# Mutating a minibinder against a Treponema tetraphosphatase

The target is the symmetrical bis(5'-nucleosyl)-tetraphosphatase from Treponema.

Target sequence: MEENKYTELVENIRSYTKKSVKQKRFEHSVRVAVLAREMCGMYGVSPEKGYIAGLAHDMCKDMDDSSLMALASKDGQPVSDVEKEKPSLLHGRAASVMLSEDFGISDKDIIQAVARHTLGGSSLCPLAKIIYSADKIEPGRPQSTDEYRSALLEKSLNALTLSVLEENIRYLEENNKTVAPVSLRFRESLKRDMAREAQIALNMDGGN

Starting binder sequence: MSENLKIISYDNYLDKDKPVIKLIVENSSGEILTVEIRKNDSGKYTLEIQPEGKPGEVYETNAENLLKALEELIQ

Folding the sequences together gives this model.
């Protein structure tokens, strides 16, 4: 992405997010963008894409239910039963449509990262795993001390993402809330990815 | 003239037993900057300032000049 085009895109997304959500939500989005940019550098993913996706991920968070339904449905995916019950879960999908249609972003990794950041998914690219995690561990979160983040960031991306997801599942279960089926599939997908990484490491050490 | 900087995030931690201060700020024009201050092995400080769309710029300074620069920025 050309530097001038990237800078203009960032300015447009920042301005839209700032005017479209409450100040506290905007500041959260900035903290996610900065953390995601850092995590991308650590995990070999484009830092610029991490910043864009982080900045944009909640841009539709304060939309009303009918606007979320109308916008998100343009992505060609059915609205799930859990999303019909709680349309606010569509804010990531709505934001991904807006990025494509209003901001001209065709990058599949950015689109997936924004669309799937709330519930995850079974085939997430590395950027999507980074945004999912950064959204839940950014330094404004109550549990997110420097020590907490440092320990997580020593892990592989899959191990980090699984740790964050399992904390979220535990939270939902302890509060008698439903865990979406897609989030359970996300957990199994991450476990499979980690098993594959471990087998690859053993093959290299074992001298196959 | 005074400028209003909004601190969005403040982190203070140790990296290899050296203090690091990391800030995310919004300036008066609405731009987001990250500022990272590190003490190096020579007792001087490095100041990295990164605007949103650009690579960071790194400066080396001493404690006195760093405080002067921060005081002028806050004014």
């Amino acid at each position: 992405m050309e530097e001038n085009k990237y800078t203009e895109l960032v300015e447009n997304i920042r301005s839209y997010t700032k005017k479209s959500v409450k100040q506290k939500r905007f500041e959260h989005s900035v903290r996610v963008a900065v953390l995601a940019r850092e995590m991308c550098g650590m995990y070999g993913v484009s830092p610029e894409k991490g910043y864009i996706a982080g900045l944009a991920h909640d841009m539709c968070k304060d939309m009303d239910d009918s606007s979320l339904m109308a916008l998100a449905s343009k992505d060609g995916q059915p609205v799930s039963d859990v999303e019909k019950e709680k349309p606010s879960l569509l804010h990531g999908r709505a934001a991904s449509v807006m990025l494509s249609e209003d901001f001209g972003i065709s990058d599949k990794d950015i689109i997936q990262a924004v669309a799937r950041h709330t519930l995850g998914g079974s085939s997430l690219c590395p950027l999507a795993k980074i945004i999912y995690s950064a959204d839940k561990i950014e330094p404004g979160r109550p549990q997110s001390t420097d020590e907490y983040r440092s320990a997580l960031l020593e892990k592989s991306l899959n191990a980090l993402t699984l740790s964050v997801l399992e904390e979220n599942i535990r939270y939902l279960e302890e509060n008698n809330k439903t865990v979406a089926p897609v989030s359970l599939r996300f957990r199994e997908s991450l476990k499979r990815d980690m098993a594959r990484e471990a087998q690859i490491a053993l093959n290299m050490d074992g001298g196959n | 003239m005074s400028e209003n900087l909004k601190i969005i995030s403040y982190d203070n931690y140790l990296d290899k037993d050296k203090p690091v201060i990391k800030l995310i700020v919004e300036n008066s024009s609405g731009e987001i900057l990250t500022v990272e201050i590190r003490k190096n092995d020579s007792g001087k400080y490095t100041l990295e300032i990164q605007p949103e769309g650009k690579p960071g710029e790194v400066y080396e300074t001493n404690a006195e000049n760093l405080l002067k620069a921060l005081e002028e920025l806050i004014q």

All the structures and binding effects described here are computed, and none has been measured.

1. What happens when the binder takes Lys18 to Glu, Ile21 to Ala, Arg38 to Tyr and Val58 to Leu? None of these strand residues steadily touches the target. Predicted affinity decreases sharply, and the variant cannot be placed reliably on the target. Contacts don't explain this, though the binder's own fold may suffer.

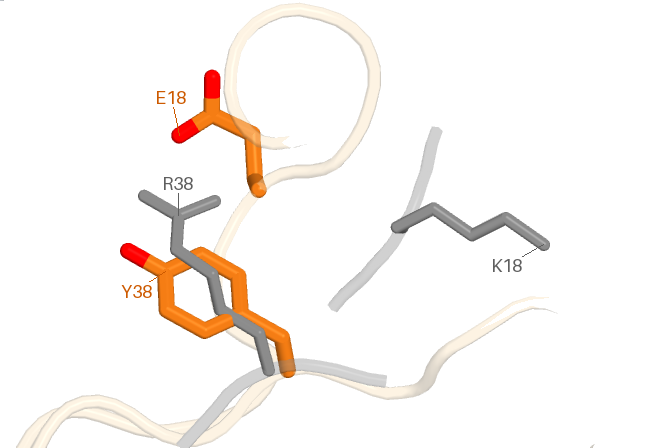
Lys18 to Glu and Arg38 to Tyr, overlaid on the earlier pose, with old side chains gray and new ones orange; target residues, blue in close-ups, are too distant to appear. The close-ups each come from a single predicted structure, whose polar contacts are dashed; only those that persist from model to model count as bonds in the text.

2. How do Asn12 to His and Lys54 to His fare? Binder Asn12 has no lasting partner, and Lys54, in a loop, grazes target Glu3. The pair is predicted to impair binding severely. No dependable complex emerges, which such sparse contacts cannot account for.

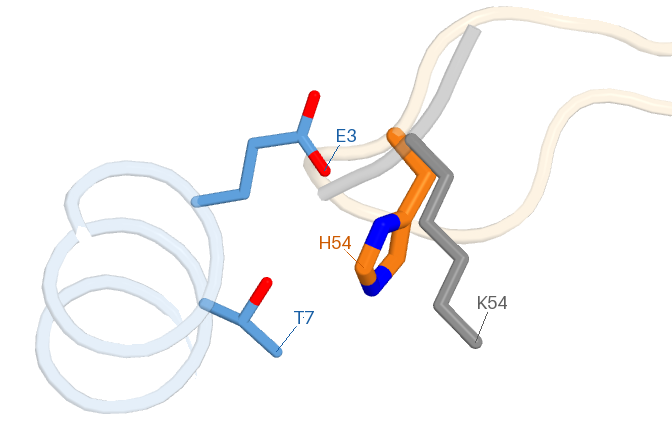
Lys54 to His, with target Glu3 and Thr7.

3. What about Asp11 to Phe and Tyr13 to Gln, on the binder's first strand? Asp11 forms a salt bridge with target Arg149 but lies near the target's negative Asp146, which Tyr13 rests against. Predicted affinity is essentially unchanged. Phe11 meets target Pro139, Gln13 brushes target Glu38 and Asp146, and binder Asn12 gains a backbone hydrogen bond to Asp146. Gains and losses may cancel.

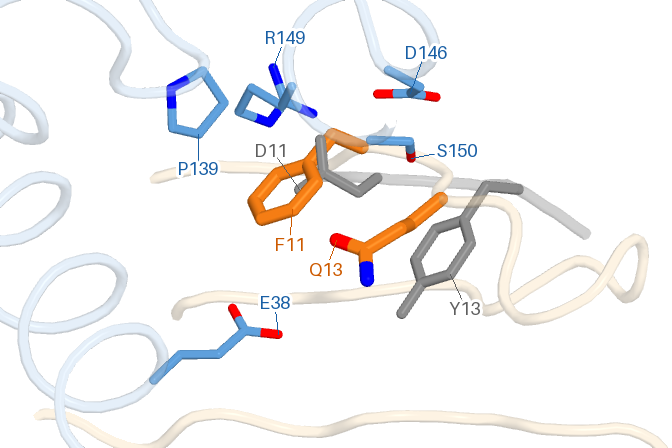
Asp11 to Phe and Tyr13 to Gln, with target Glu38, Pro139, Asp146 and Arg149.

4. What follows from Asn4 to Tyr, Asn12 to Asp, Ile24 to Thr and Glu48 to Met? Only Ile24, on the binder's second strand, has steady contacts, nestling against target Arg31 and Val34. The variant is predicted to destabilize the complex greatly, and its placement becomes uncertain. Smaller, polar threonine may cover that helical surface poorly, but any of the four mutations could contribute.

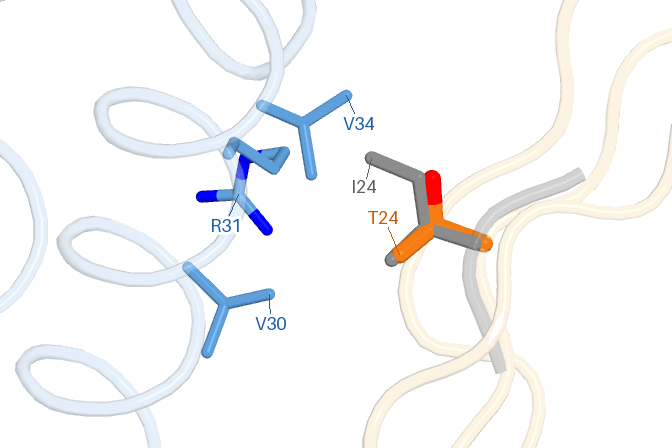
Ile24 to Thr, overlaid on the earlier pose, with target Val30, Arg31 and Val34.

5. Does Asn12 to Lys matter by itself? This first-strand asparagine has no stable contact with the target. Predicted binding stays about level, so the starting design remains the current lead. Lys12 only skims target Asp146, while binder Glu36 now sits near the like-charged target Glu38, suggesting little net electrostatic benefit.

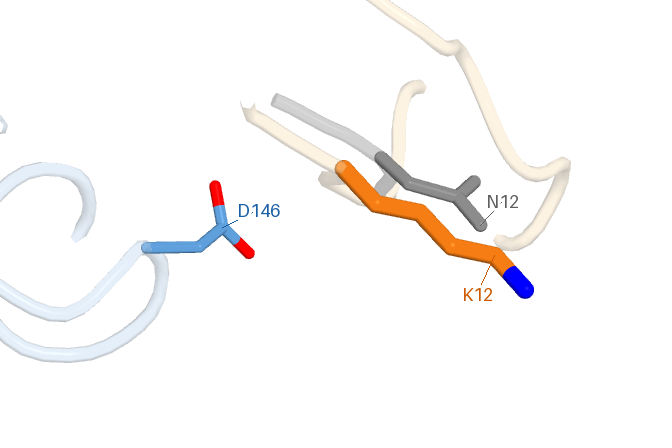
Asn12 to Lys, with target Asp146.

6. What do Glu26 to Ala and Ile32 to Val do? Binder Glu26 pairs with target Lys18, and Ile32, on the third strand, lies against target Arg14 and Val30. Together they are predicted to diminish binding drastically, leaving no trustworthy docking position. Alanine cannot form the salt bridge and valine offers less nonpolar surface, so either loss could be responsible.

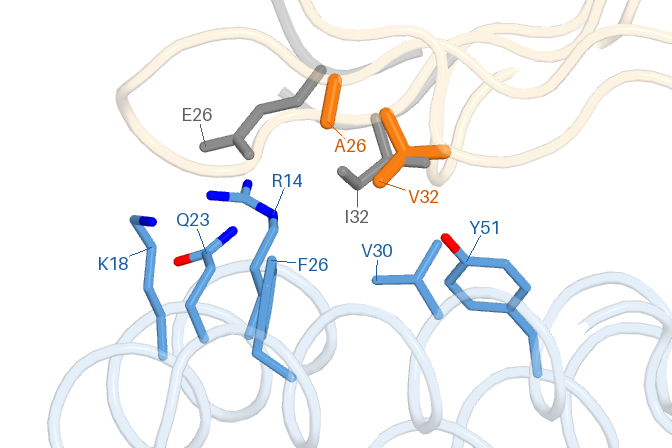
Glu26 to Ala and Ile32 to Val, with target residues including Arg14, Lys18 and Val30.

7. How does the binder respond to Asn4 to Tyr, Ile24 to Thr, Thr46 to Gly and Ile74 to Ser? Of these, Ile24 alone holds onto the target, at Arg31 and Val34. The variant is far inferior by the score and has no well-defined bound position. Poorer packing at position 24 is plausible, though glycine could also loosen the fourth strand.

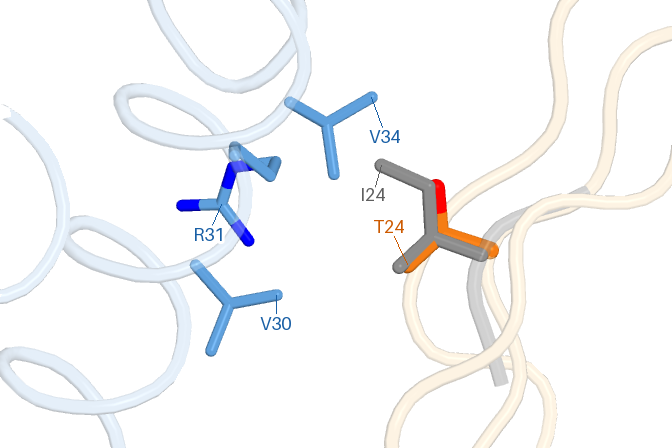
Ile24 to Thr, superimposed on the earlier pose, beside target Val30, Arg31 and Val34.

8. And Lys16 to Phe with Ile24 to Leu? The binder's loop residue Lys16 makes no regular contact, while Ile24 touches target Arg31 and Val34. Predicted affinity decreases steeply, with no convincing arrangement of the complex. Leucine is about as large and greasy as isoleucine, so side-chain shape may matter here, unless Phe16 is the cause.

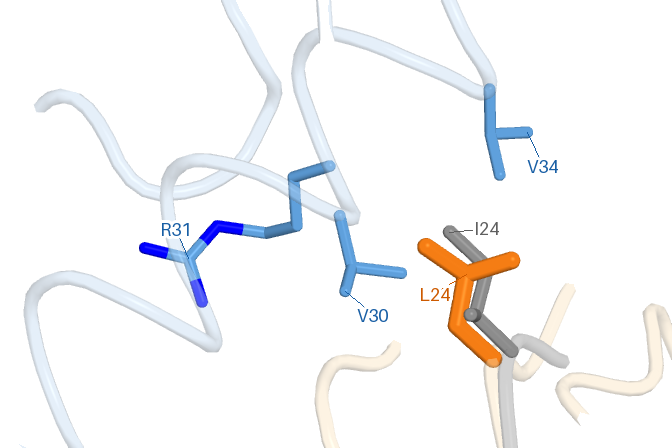
Ile24 to Leu, with target Val30, Arg31 and Val34.

9. What does Asp11 to Ser do alone? The binder's aspartate bridges to target Arg149 while sitting close to target Asp146. This mutation is predicted to improve binding, and the variant becomes the current lead. Ser11 gives up the salt bridge and hydrogen-bonds to Asp146, probably turning a repulsion into an attraction. Phenylalanine in variant 3 also removed the charge, but its side chain could not make that bond.

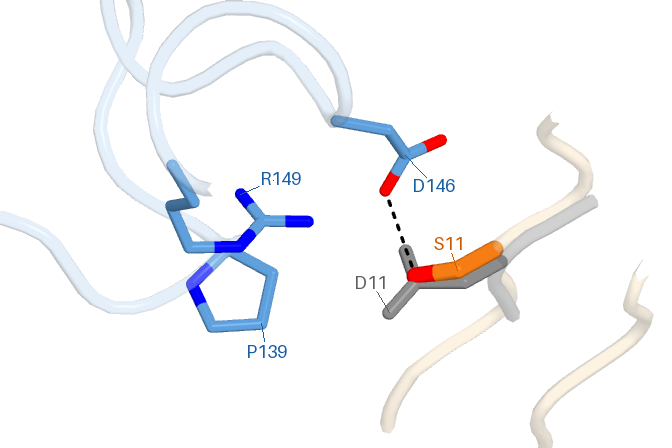
Asp11 to Ser, with target Pro139, Asp146 and Arg149.

10. What comes of adding Asn12 to Lys, Tyr13 to Lys, Leu33 to Tyr and Asn62 to Ser? In the current lead, Asn12 grazes target Asp146, Tyr13 leans on it, and the other two lack steady contacts. The set is predicted to stabilize the complex, and all four are carried forward. Lys13 forms a salt bridge with target Glu38, while Lys12 lies against Asp146 and hydrogen-bonds to it through the backbone. Binder Ser11 trades its Asp146 bond for contact with target Pro139. Binder Thr34 and Gly53 gain hydrogen bonds to target Arg37 and Thr7 respectively, while binder Ile8 and Ile32 leave target Val30. Positive charge likely suits this acidic patch, but no single mutation can be credited, and Lys12 alone made little difference in variant 5.

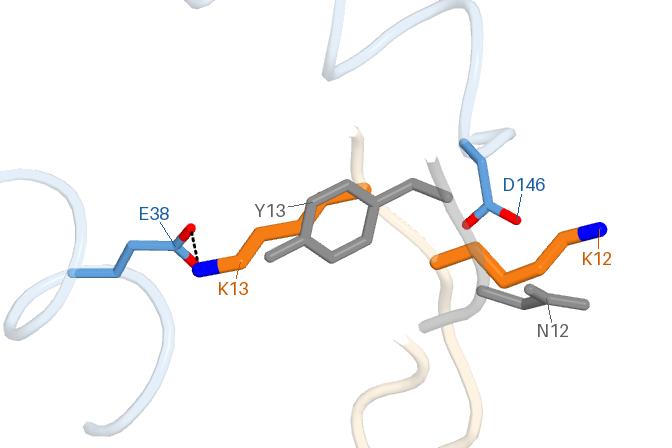
Asn12 to Lys and Tyr13 to Lys, with the old binder overlaid on the new pose, beside target Glu38 and Asp146.

11. What about the next position along, with Leu14 to Lys? Binder Leu14 has no consistent target partner. Predicted affinity holds roughly steady, and the mutation is not kept. The lysine finds no partner either, suggesting that extra positive charge does little without an acid in reach.

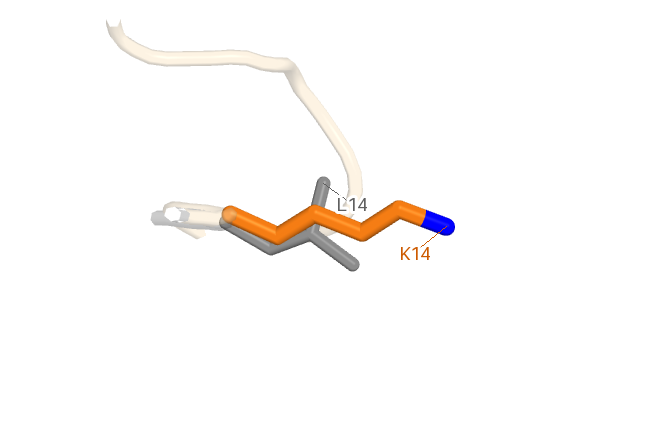
Leu14 to Lys, with no target residue near enough to show.

12. Do Ile7 to Leu and Glu57 to Lys change anything? These residues, on the binder's first and fifth strands, make no sustained target contact. Predicted affinity increases, making this variant the current lead. Neither new side chain engages the target, so contacts leave the gain unexplained.

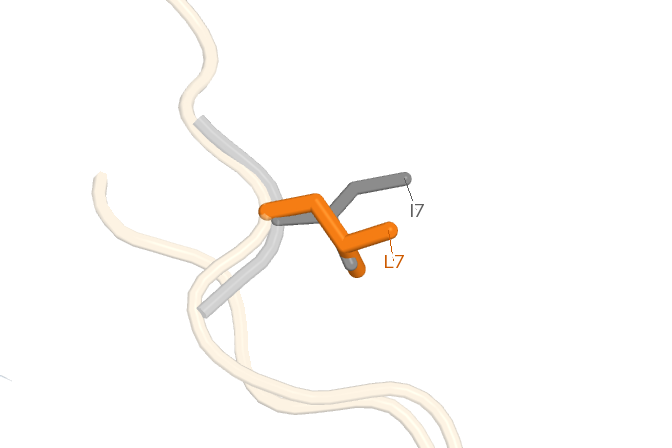
Ile7 to Leu, with no target residue near enough to show.

13. How do Ile32 to Phe and Glu52 to Asp play out? Binder Ile32 rests on target Arg14. The binder's loop residue Glu52 fits against target Val10, Arg14 and Tyr51, with a salt bridge to the arginine and a hydrogen bond to the tyrosine. The pair is predicted to impair binding heavily. Phe32 reaches target Phe26 and Val30 as well as Arg14, while Asp52 keeps both polar links but loses the packing. Binder Gly30 and Thr34 lose their hydrogen bonds to target Arg14 and Arg37, and binder Gly53 switches from target Thr7 to Tyr6 and Arg37. The bulkier ring, the shorter acid or both may shift the binder into a poorer fit.

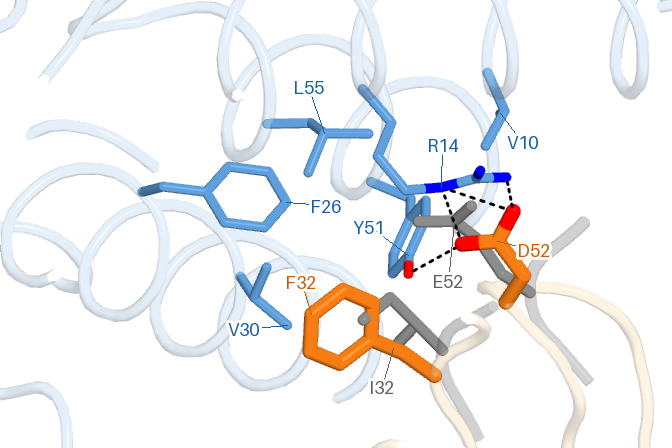
Ile32 to Phe and Glu52 to Asp, with target Val10, Arg14, Phe26, Val30 and Tyr51.

14. What if Ser11 to Asp restores the starting residue? Binder Ser11 now sits against target Pro139. The reversal is predicted to diminish binding, so serine stays. Asp11 regains the salt bridge to target Arg149, and binder Ile8 and Thr34 pick up target Val30 and Val34. However, binder Lys6 loses a salt bridge to target Glu27, and Lys12 its backbone bond to target Asp146. As variant 9 suggested, an acid here seems to cost more than its salt bridge returns.

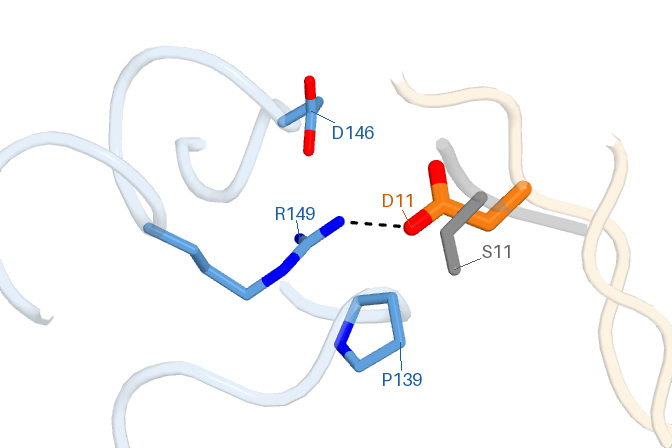
Ser11 to Asp, with target Pro139, Asp146 and Arg149.

15. Where do Ile8 to Val and Glu52 to Arg take the design? Binder Ile8 touches target Glu27 and makes a backbone hydrogen bond to target Arg31, while Glu52 engages target Val10, Arg14 and Tyr51. Predicted affinity decreases dramatically, and no reliable binding mode remains. A positive charge facing Arg14 is a likely cause, although the smaller valine may contribute.

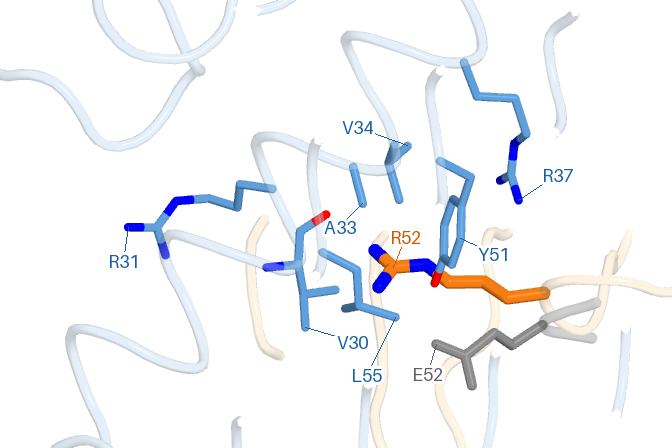
Glu52 to Arg, overlaid on the earlier pose, with target residues including Val34, Arg37 and Tyr51.

16. What is the effect of Lys13 to Tyr, Lys22 to Arg, Ile24 to Trp and Gly53 to Tyr? Both binder lysines pair with target Glu38, Ile24 contacts target Arg31 and Val34, and Gly53's backbone bonds to target Thr7. The variant is predicted to destabilize the complex severely, and its position on the target is unresolved. Tyr13 cannot keep the salt bridge, and large rings may crowd positions 24 and 53, but these effects cannot be separated.

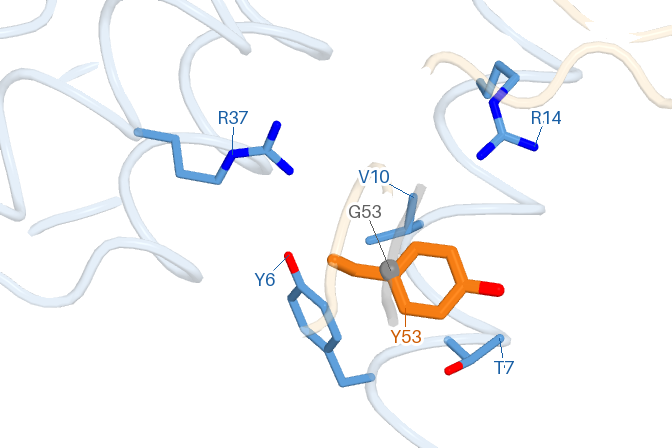
Gly53 to Tyr, with target Tyr6, Thr7, Val10, Arg14 and Arg37.

The best design is variant 12, which is far superior to the start by the score and has a confidently modelled interface. It carries Ile7 to Leu, Asp11 to Ser, Asn12 to Lys, Tyr13 to Lys, Leu33 to Tyr, Glu57 to Lys and Asn62 to Ser.

Final binder sequence: MSENLKLISYSKKLDKDKPVIKLIVENSSGEIYTVEIRKNDSGKYTLEIQPEGKPGKVYETSAENLLKALEELIQ

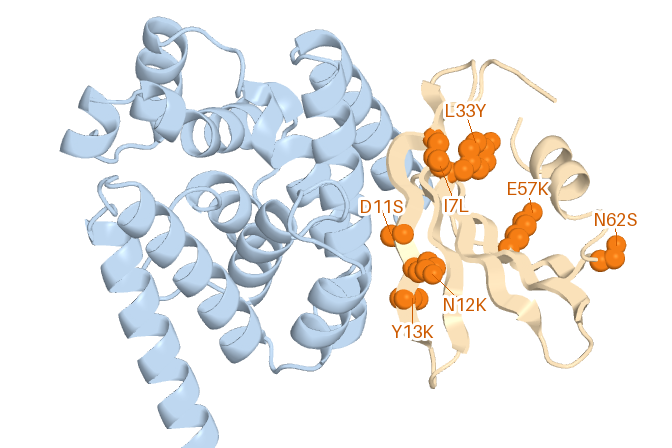
The whole final complex, with the target pale blue, the binder pale orange and side chains that differ from the start as orange spheres.

The predictions favor a binder whose charges complement the target's helices: lysines at 13 and 22 for target Glu38, lysine at 6 for target Glu27, and glutamates at 26 and 52 for target Lys18 and Arg14. At position 11, near target Pro139 and Asp146, they prefer small, neutral serine to aspartate, the one preference isolated in both directions.

They also favor keeping the binder's isoleucines at 8, 24 and 32, which cover target Glu27, Arg31, Val34 and Arg14, along with the hydrogen bonds from Thr34 and the backbones of Lys12, Gly30 and Gly53. The changes to avoid appear to be resizing or reshaping those isoleucines, removing Glu26, shortening Glu52 or reversing its charge, and adding bulk at Gly53, although each was tested only alongside other mutations.